# Substitutions in a nanobody against a clostridial alpha-E domain protein

A tryptophan on a helix near the N-terminus was the landmark of the site on the target, an alpha-E domain-containing protein from Clostridia. Around it lay a histidine, a tyrosine, several charged side chains and a few small hydrophobic patches. The binder was a nanobody (VHH) of 119 residues.

Target sequence: MGIITLEKSDHLFWLGRYTERVHTTLKMYLKSSDRMIDSDPNYYAEYCKKIGITNIYGSRENFVKTYPFDESDPNSIISNLNRAYDNAIVMRDYIGTETMAYIQLAIDDIKTAERGDTPLADLMLAIDHILAFWGCVNDLIDDEQIRNIIKLGKGVERIDLYLSLNRCVSDIQKEYRRMKQFLAKSLMRYDESVLYTMDNMLSQYEFDYMNVRNLLRNLFVVSQ

Starting nanobody sequence: QVQLVESGGGLVQAGGSLRLSCGASGTGPSFIYMGWYRQASGKQRELVASIRSSGRTKYADSVKGRFTISRDNAKNTVYLQMNSLKPEDTAVYYCKAEGFTLLGPVDYWGQGTQVTVSS

A model of the two together, with the target as the first chain:
């Protein structure tokens, strides 16, 4: 088992978090585009509220046209994917070239979609390349700790988004069980009392989503 | 603690050159983003140039072709080569870097270095 520094684990963790954030928000964008276009001109504003982004777009049409592509918007899909790629570059010696290349291919897909005639098809290809990235994480990263730090980032991000999106209790419980497996194999430091509290809350039939979300944010806040 | 330290500012005649540098003191993280901002007296702070760990750069329109940003990843240091300086480039120049903790991205700012371009 190799020794990984705290700084390096942060980059692997946020590689996983940003890649999952892109995957979920892009899927939601594609699923929601018909509703935004056809039936509810204000749905995009609710979308922004649910995923926690500032509505800088002014209209449904401008949101649909710009949100995936606006690199000046720190909350855009491309900006989050650029952050995933930046973290992958820092950690390239640990994750390998093929793993990193699929994030770059997803970036290229989004850029092609902005310039091209078939933007929905090109955005769907970006999703395929993100899935290939996860295939590489699972199959090509032999170091169990490195692999599971990235997967822990994915799990934490997914739970955080599911809570914000008000997904059903069983979905959140399922992702929590998966996240704990990744946490154990990652060897990451965490607050044991926070995890114990989360275990108790998430074993129940129902629970306060905001309280779980706050606990999740504090899980990695450890005293030195 | 991570602290950014700028150097290279000073007084220069119009048409001259300066090279700013910025690095972390002590044991610093690997930054994913490093950049230079400037603030002229009575104005808002503006982006001058930025560089990502991928090597991708951005420049303000007012400095394109005159300024070049670069980084040394081994030293975790960013540089701004400023050529063909004009009086309107006079400002305090601030270094910014973005790193990560498990809690999220963290912005680091330097204290600033004065650049004065005399006509």
């Amino acid at each position: 088992m190799g020794i990984i520094t705290l700084e390096k684990s942060d980059h692997l963790f946020w590689l996983g978090r940003y890649t999952e954030r892109v995957h979920t928000t892009l899927k939601m964008y594609l699923k929601s585009s018909d509703r935004m276009i056809d039936s509810d001109p204000n749905y995009y504003a609710e979308y922004c509220k649910k995923i926690g982004i500032t509505n800088i777009y002014g209209s449904r049409e401008n949101f649909v046209k710009t949100y995936p592509f606006d690199e000046s918007d720190p909350n855009s899909i491309i900006s989050n994917l650029n952050r995933a790629y930046d973290n992958a570059i820092v950690m390239r010696d640990y994750i390998g070239t093929e793993t990193m290349a699929y994030i770059q291919l997803a970036i290229d897909d989004i850029k092609t979609a902005e310039r091209g005639d078939t933007p929905l098809a090109d955005l769907m290809l970006a999703i395929d390349h993100i899935l290939a990235f996860w295939g590489c994480v699972n199959d090509l990263i032999d170091d169990e700790q490195i692999r599971n730090i990235i997967k822990l980032g994915k799990g934490v991000e997914r739970i955080d988004l599911y809570l914000s999106l008000n997904r059903c209790v069983s979905d959140i419980q399922k992702e929590y069980r998966r996240m704990k497996q990744f946490l154990a194999k990652s060897l990451m430091r965490y607050d044991e009392s926070v995890l114990y509290t989360m275990d108790n809350m998430l074993s129940q039939y129902e629970f306060d989503y905001m309280n779980v979300r706050n606990l999740l944010r504090n899980l990695f806040v450890v005293s030195q | 603690q991570v602290q950014l330290v700028e150097s290279g500012g000073g007084l220069v005649q119009a048409g001259g050159s300066l090279r700013l540098s910025c690095g972390a003191s002590g044991t610093g993280p690997s930054f994913i983003y490093m950049g230079w901002y400037r603030q002229a007296s009575g104005k808002q702070r503006e982006l001058v140039a930025s560089i990502r760990s991928s090597g991708r750069t951005k420049y303000a329109d007012s400095v394109k072709g005159r300024f070049t940003i670069s980084r040394d990843n081994a030293k975790n240091t960013v540089y701004l080569q400023m050529n063909s300086l004009k009086p309107e480039d006079t400002a305090v120049y601030y270094c910014k870097a973005e790193g990560f903790t498990l809690l999220g991205p963290v912005d680091y700012w330097g204290q600033g270095t004065q650049v004065t371009v005399s006509s």

Every structure and every statement about binding here came from computation, not from experiment. Residues were numbered sequentially along each chain, without an antibody numbering scheme. Each variant was compared with the best design up to that point, called the template.

In the starting model, the nanobody's CDR1 lay against target Glu7, His11, Asp86 and Val90. CDR2 covered target Tyr85 and Asp86, with salt bridges from binder Arg52 to target Asp86 and from binder Arg56 to target Glu71. CDR3 ran across the target's tryptophan, Trp14, and reached Phe220 and Val221 near its C-terminus.

Variant 1. Ser53Ile, Phe100Tyr and Leu102Ala were made together. In CDR2, Ser53 had hydrogen-bonded to the backbone of target Asp86. In CDR3, Phe100 had rested against target Trp14, Tyr18 and Asn87, and Leu102 against target Asp10, Phe13, Met188 and Phe220, with a backbone hydrogen bond to Asp10. Predicted affinity increased, and this variant became the template. Ile53 lay against target Asp86 and Ile89, while Tyr100 kept the old ring's contacts and added target His11. Ala102 gave up the leucine's packing, but its backbone now bonded to both Asp10 and Trp14. Binder Ser30 lost its backbone bond to His11. Added packing or a better-seated CDR3 backbone could have explained the gain, but this variant alone could not apportion the credit.

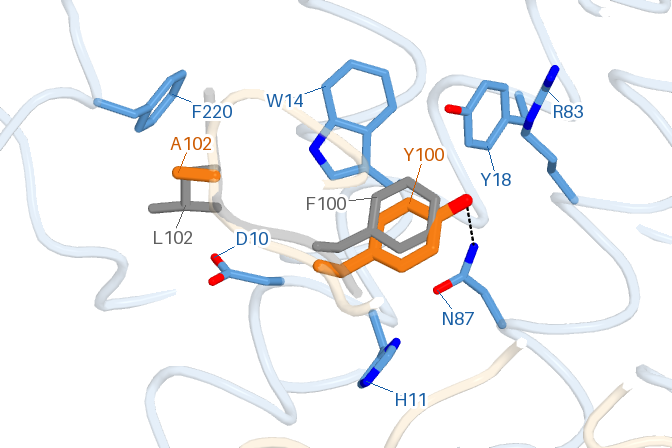
Phe100Tyr and Leu102Ala, with old side chains in gray, new ones in orange, and target residues including Asp10, His11, Trp14 and Tyr18 in blue. Each close-up shows one of several predicted models, with close polar atoms joined by dashes; the discussion ignores those that don't recur across predictions.

Variant 2. Ser30Asn, Ile53Met and Thr101His changed one position in each CDR. Ser30 had hydrogen-bonded to target Glu7 through both backbone and side chain, Ile53 had touched target Asp86 and Ile89, and the Thr101 backbone had bonded to target Trp14. The variant ranked lower and was set aside. All of those contacts survived, while Asn30 added packing against Glu7 and Met53 reached target Val90. The contacts therefore did not explain the decrease, and no single substitution could be blamed.

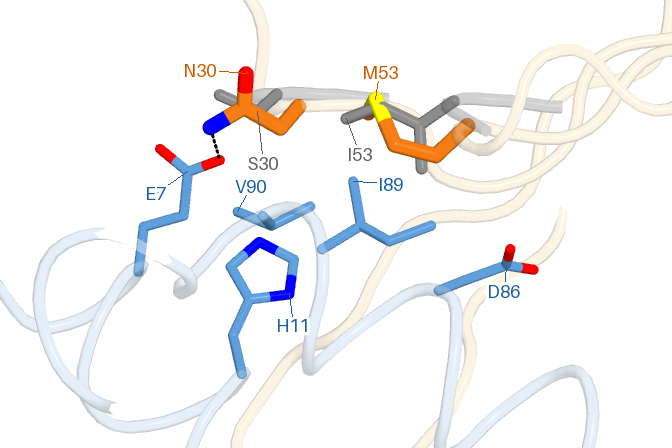
Ile53Met and Ser30Asn with target Glu7, His11, Asp86, Ile89 and Val90.

Variant 3. Ser30Thr was tried alone, at the CDR1 serine that held target Glu7 by backbone and side-chain hydrogen bonds. It ranked higher, and Thr30 was carried forward. The threonine kept both kinds of bond and also touched target Val90. Its extra methyl group probably supplied some hydrophobic contact while leaving the hydroxyl in place for the glutamate.

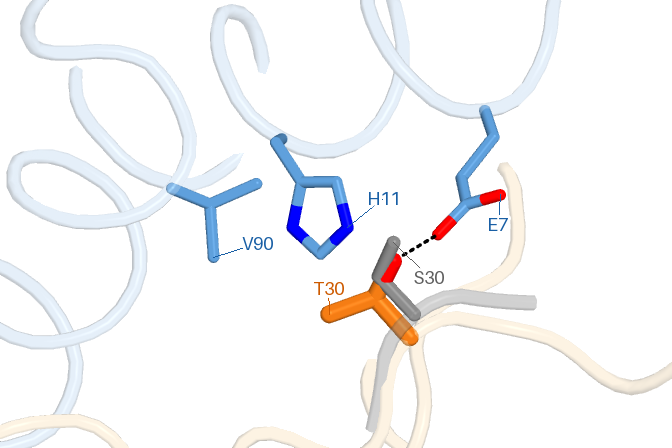
Ser30Thr beside target Glu7, His11 and Val90.

Variant 4. Ile32Asp replaced a CDR1 side chain that had leaned on target Asp86. Predicted affinity was essentially unchanged, so the template kept Ile32. Asp32 still touched Asp86 and formed a hydrogen bond to target His11, and binder Arg52 gained packing against Asp86. The substitution also brought two carboxylates close together, and their repulsion may have cancelled the value of the new bond.

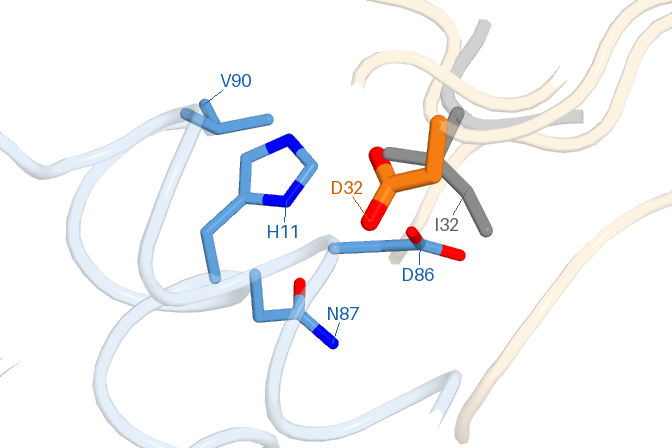
Ile32Asp among target His11, Asp86, Asn87 and Val90.

Variant 5. Ala102Leu restored the starting residue at a position where the alanine's backbone had bonded to target Asp10 and Trp14. Predicted affinity decreased, and alanine stayed. The leucine kept those bonds and regained its contacts with target Asp10, Phe13, Met188 and Phe220, so lost contact was not the cause. One possibility was that a large hydrophobic side chain fitted awkwardly beside the charged Asp10. This reversal suggested that Leu102Ala had contributed to the gain in variant 1.

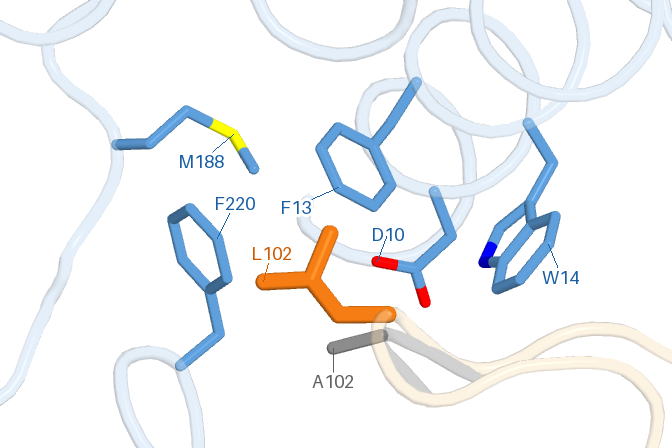
Ala102Leu with target Asp10, Phe13, Trp14, Met188 and Phe220.

Variant 6. Ile32Thr changed the CDR1 isoleucine that rested against target Asp86. A large increase in predicted affinity followed, and the variant became the template. Thr32 kept the contact with Asp86, and a salt bridge appeared elsewhere, between binder Glu98 in CDR3 and target Arg83. Threonine is branched like isoleucine but smaller and polar, so it plausibly suited an acidic neighbour without the repulsion that aspartate had brought. The new salt bridge may also have helped, although its share was uncertain.

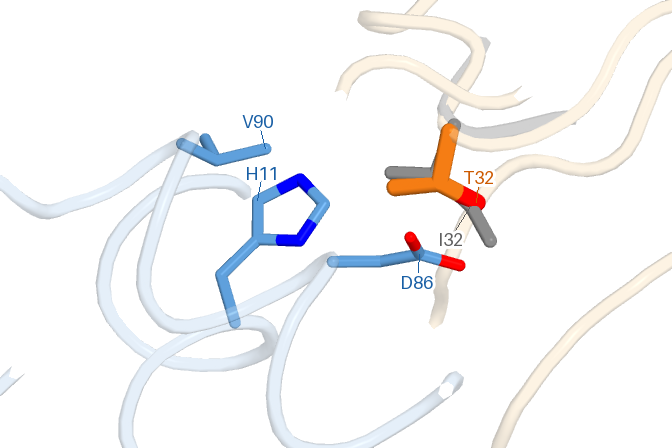
Ile32Thr near target His11, Asp86 and Val90.

Variant 7. Pro29Tyr, Glu98Trp and Gly104Phe introduced three aromatic side chains. Pro29 had only grazed target Glu7, as Gly104 had target Trp14, while Glu98 had paired with target Arg83 and sat near the like charge of Asp86. This combination ranked lower and was dropped. Tyr29 settled against Glu7, Trp98 lay on Arg83 with no salt bridge, and Phe104 still hardly reached Trp14. The backbone bonds from binder Thr101 to Trp14 and from Ala102 to target Asp10 disappeared, although binder Leu103 gained one to Asp10. Binder Ser54 also lost its contact with target Tyr85. The added bulk may have unsettled the loops, but the three effects could not be separated.

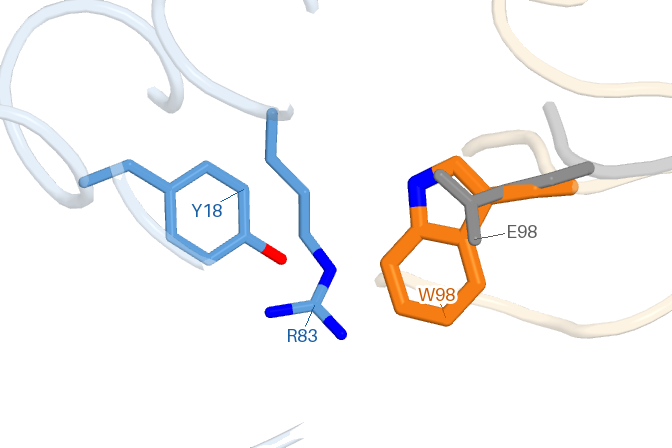
Glu98Trp with target Tyr18 and Arg83.

Variant 8. Ser54Ala, Tyr100Pro and Leu103Tyr were combined. Ser54 had touched target Tyr85, and Leu103 target Val221. Tyr100 had nestled among target His11, Trp14, Tyr18 and Asn87, with a hydrogen bond to Asn87. Predicted affinity decreased sharply, and the template was retained. Pro100 touched target Asp10, His11 and Trp14 but no longer engaged Tyr18 or Asn87. Ala54 kept Tyr85 and added target Ile89, and Tyr103 stayed on Val221. The proline was the likeliest cause, since it removed an aromatic ring and constrained the backbone, but it was not tested alone.

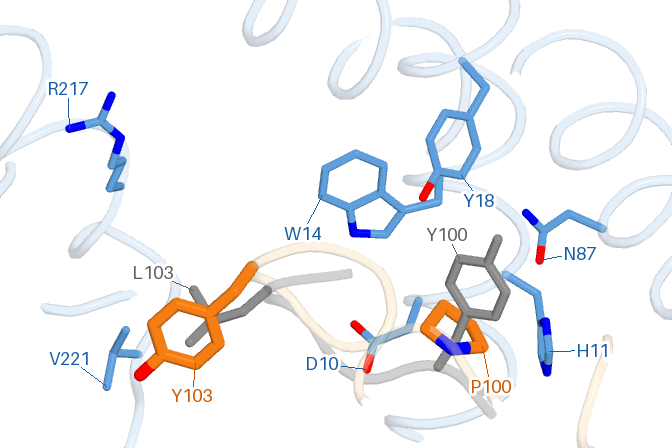
Tyr100Pro and Leu103Tyr with target residues including His11, Trp14, Tyr18, Asn87 and Val221.

Variant 9. Lys58Glu reversed the charge of a CDR2 residue that had made only glancing contact with target Glu71. The variant ranked level with the template and was not adopted. Glu58 placed a negative charge near Glu71 at no evident cost, probably because the position was peripheral and water could screen the repulsion.

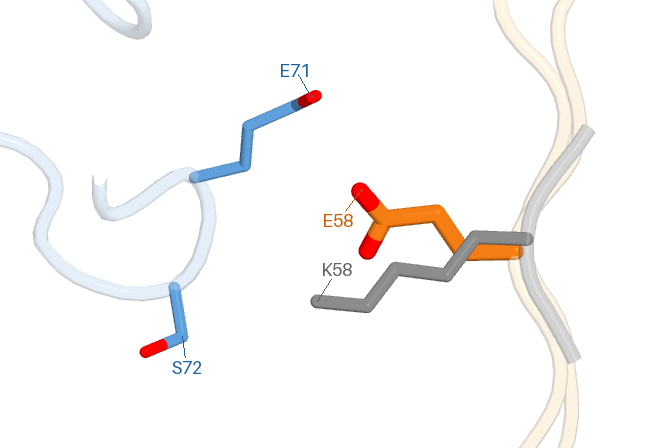
Lys58Glu beside target Glu71 and Ser72.

Variant 10. Ser54Arg put a long, positively charged side chain where serine had rested on target Tyr85. It ranked lower, so Ser54 remained. Arg54 touched target Asn82 and Tyr85 and formed a salt bridge with Asp86, and binder Tyr100 gained a hydrogen bond to target Arg83. However, binder Arg52 now lay close to the like charge of Arg83. With Arg52 already serving Asp86, another arginine may have crowded too much positive charge into this patch.

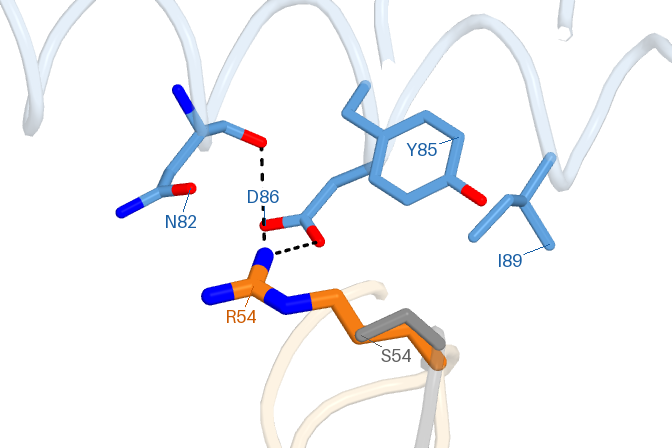
Ser54Arg among target Asn82, Tyr85, Asp86 and Ile89.

Variant 11. Ala102Asn replaced an alanine that, in the current template, touched target Phe220 as well as bonding to Asp10 and Trp14 through its backbone. There was no clear change in predicted affinity, and the alanine was kept. Asn102 preserved the backbone bonds and exchanged the packing on Phe220 for a hydrogen bond to that residue's backbone. The trade appeared to be roughly even.

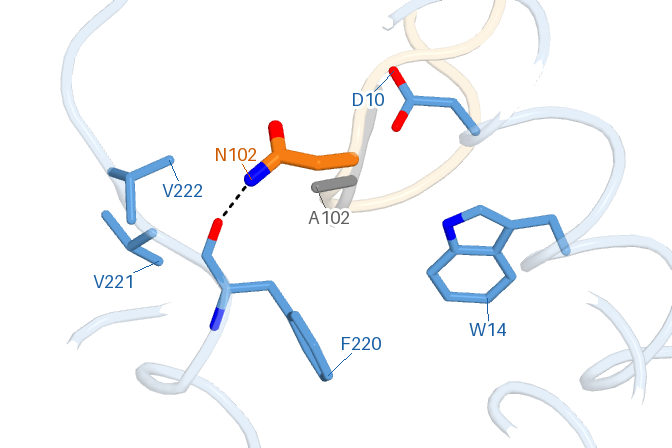
Ala102Asn with target Asp10, Trp14, Phe220, Val221 and Val222.

Variant 12. Gly104Ile added a branched side chain at a CDR3 position that had just brushed target Trp14. The ranking hardly moved, and the template stood. Ile104 made no more of Trp14 than glycine had. Binder Thr101 and Ala102 lost their backbone bonds to the target, while new packing joined binder Arg52, Ile53 and Tyr100 to target Asp86, Val90 and Asp10, respectively. Either these gains offset the losses, or the backbone bonds mattered less than their central location suggested.

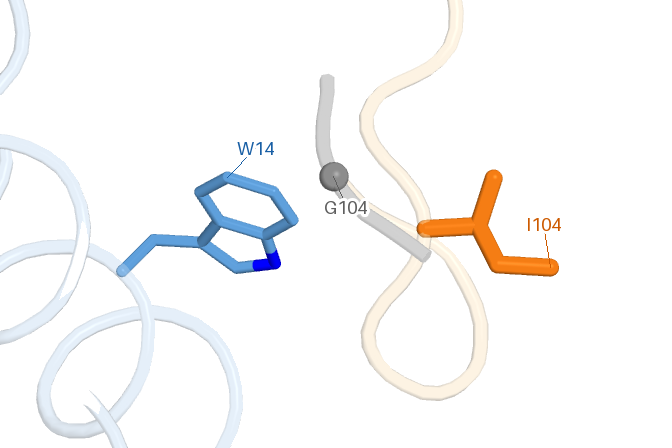
Gly104Ile next to target Trp14.

Variant 13. Pro29Tyr, Ala102Thr and Gly104Thr were made together. Pro29 and Gly104 had been in marginal contact with target Glu7 and Trp14, respectively, and Ala102 had bonded to target Asp10 and Trp14 and touched Phe220. Predicted affinity decreased, and none of the three was kept. Tyr29 lay against target Glu7 and His11 and hydrogen-bonded to Asp10, but both new threonines scarcely met the target. Binder Glu98 lost its salt bridge, Tyr100 its contact with target Tyr18, and Thr101 its bond to Trp14. As in variant 7, which shared Pro29Tyr and also replaced Gly104, the backbone bond to Asp10 passed to binder Leu103. This suggested that CDR3 had slipped along the site.

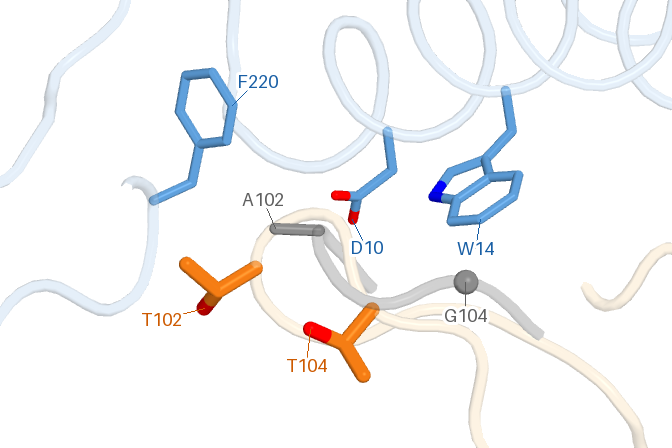
Ala102Thr and Gly104Thr with target Asp10, Trp14 and Phe220.

Variant 14. Ala102Thr was next tested alone, again replacing the alanine that met target Asp10, Trp14 and Phe220. This variant ranked about the same as the template, which was left unchanged. Thr102 kept the backbone bonds and the Phe220 contact, and added a side-chain hydrogen bond to Asp10 that brought no evident benefit. The decrease in variant 13 therefore probably arose from Pro29Tyr, Gly104Thr or the combination of substitutions.

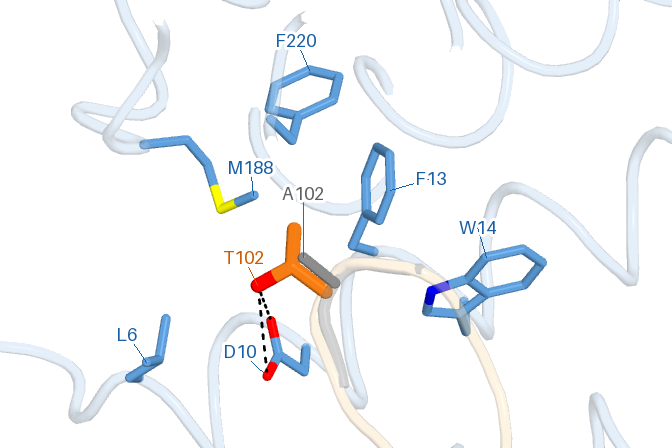
Ala102Thr among target Leu6, Asp10, Phe13, Trp14, Met188 and Phe220.

Variant 15. Tyr100Ser exchanged the tyrosine that had contacted target His11, Trp14 and Tyr18 and hydrogen-bonded to Asn87. The result was a decrease in predicted affinity, and Tyr100 stayed. Serine made only faint contact with target Asp10, His11, Trp14 and Asn87. A hydroxyl on a short side chain apparently could not stand in for a ring spanning this part of the site, in agreement with the reading of variant 8.

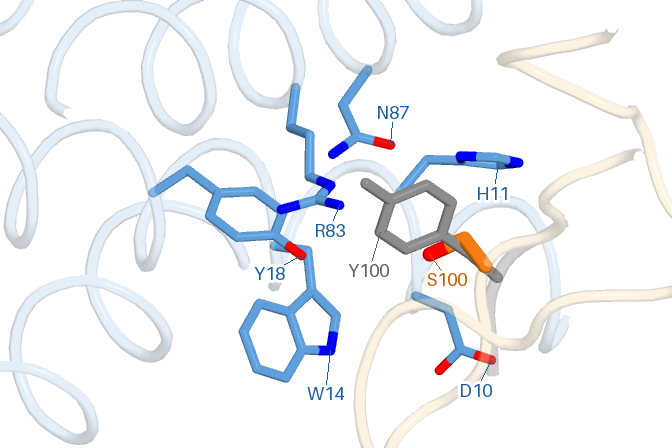
Tyr100Ser with target Asp10, His11, Trp14, Tyr18, Arg83 and Asn87.

Variant 16. Gly104Leu replaced the glycine at the fringe of target Trp14. Predicted affinity held roughly steady, and the substitution was not carried forward. Leu104 also only skimmed Trp14, and binder Arg52, Ile53 and Tyr100 gained the same packing as in variant 12. The backbone bonds from Thr101 to Trp14 and from Ala102 to target Asp10 were lost, as was the salt bridge from Glu98 to target Arg83. Tolerance of that last loss cautioned against attributing the whole gain of variant 6 to the bridge.

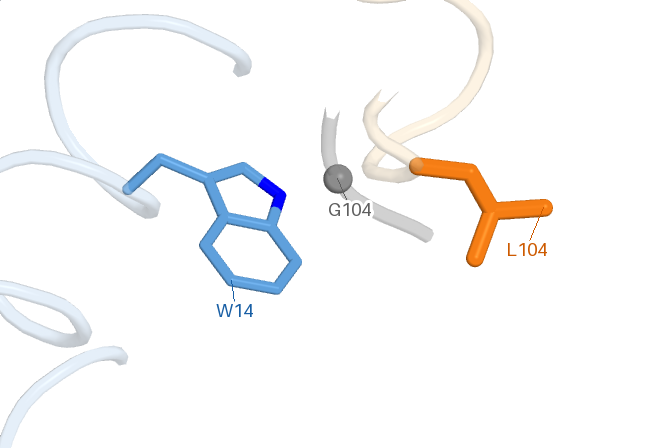
Gly104Leu next to target Trp14.

The best design overall was variant 6, which carried Ser30Thr, Ile32Thr, Ser53Ile, Phe100Tyr and Leu102Ala. It ranked far higher than the starting nanobody, and its interface was predicted with confidence.

Final nanobody sequence: QVQLVESGGGLVQAGGSLRLSCGASGTGPTFTYMGWYRQASGKQRELVASIRISGRTKYADSVKGRFTISRDNAKNTVYLQMNSLKPEDTAVYYCKAEGYTALGPVDYWGQGTQVTVSS

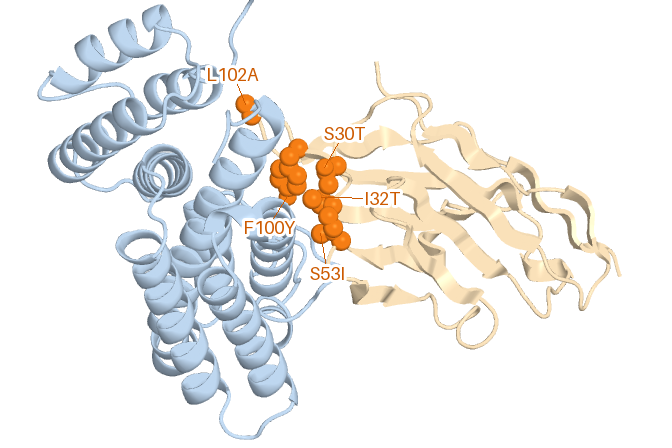
The whole final complex, with the target in pale blue, the binder in pale orange and the side chains that differ from the start as orange spheres.

Against this target, the predictions favored an aromatic ring at binder position 100, where tyrosine lay among target His11, Trp14, Tyr18 and Asn87. Beside it, the backbone of residues 101 and 102 bonded to target Trp14 and Asp10, and Leu103 covered target Val221. Position 102 did best with a small or modest side chain, with alanine, threonine and asparagine ranking alike.

In CDR1, the predictions favored threonine both at position 30, facing target Glu7, and at position 32, where a small, neutral, polar residue beside target Asp86 gave the largest gain from a single substitution. In CDR2, the best design placed Ile53 on target Ile89 and Ser54 on Tyr85, although the isoleucine's own contribution was never isolated. Salt bridges from binder Arg52, Arg56 and Glu98 to target Asp86, Glu71 and Arg83 completed the modelled interface, but none of those binder residues was substituted alone.

The predictions disfavored removing the ring at position 100, leucine at 102 and arginine at 54. Both combinations containing tyrosine at 29 also ranked lower, and single substitutions at 58 and 104 offered nothing. Several variants gained contacts yet ranked lower, so matching each side chain's size and charge to its neighbours appeared to be a better guide to predicted affinity than adding contact.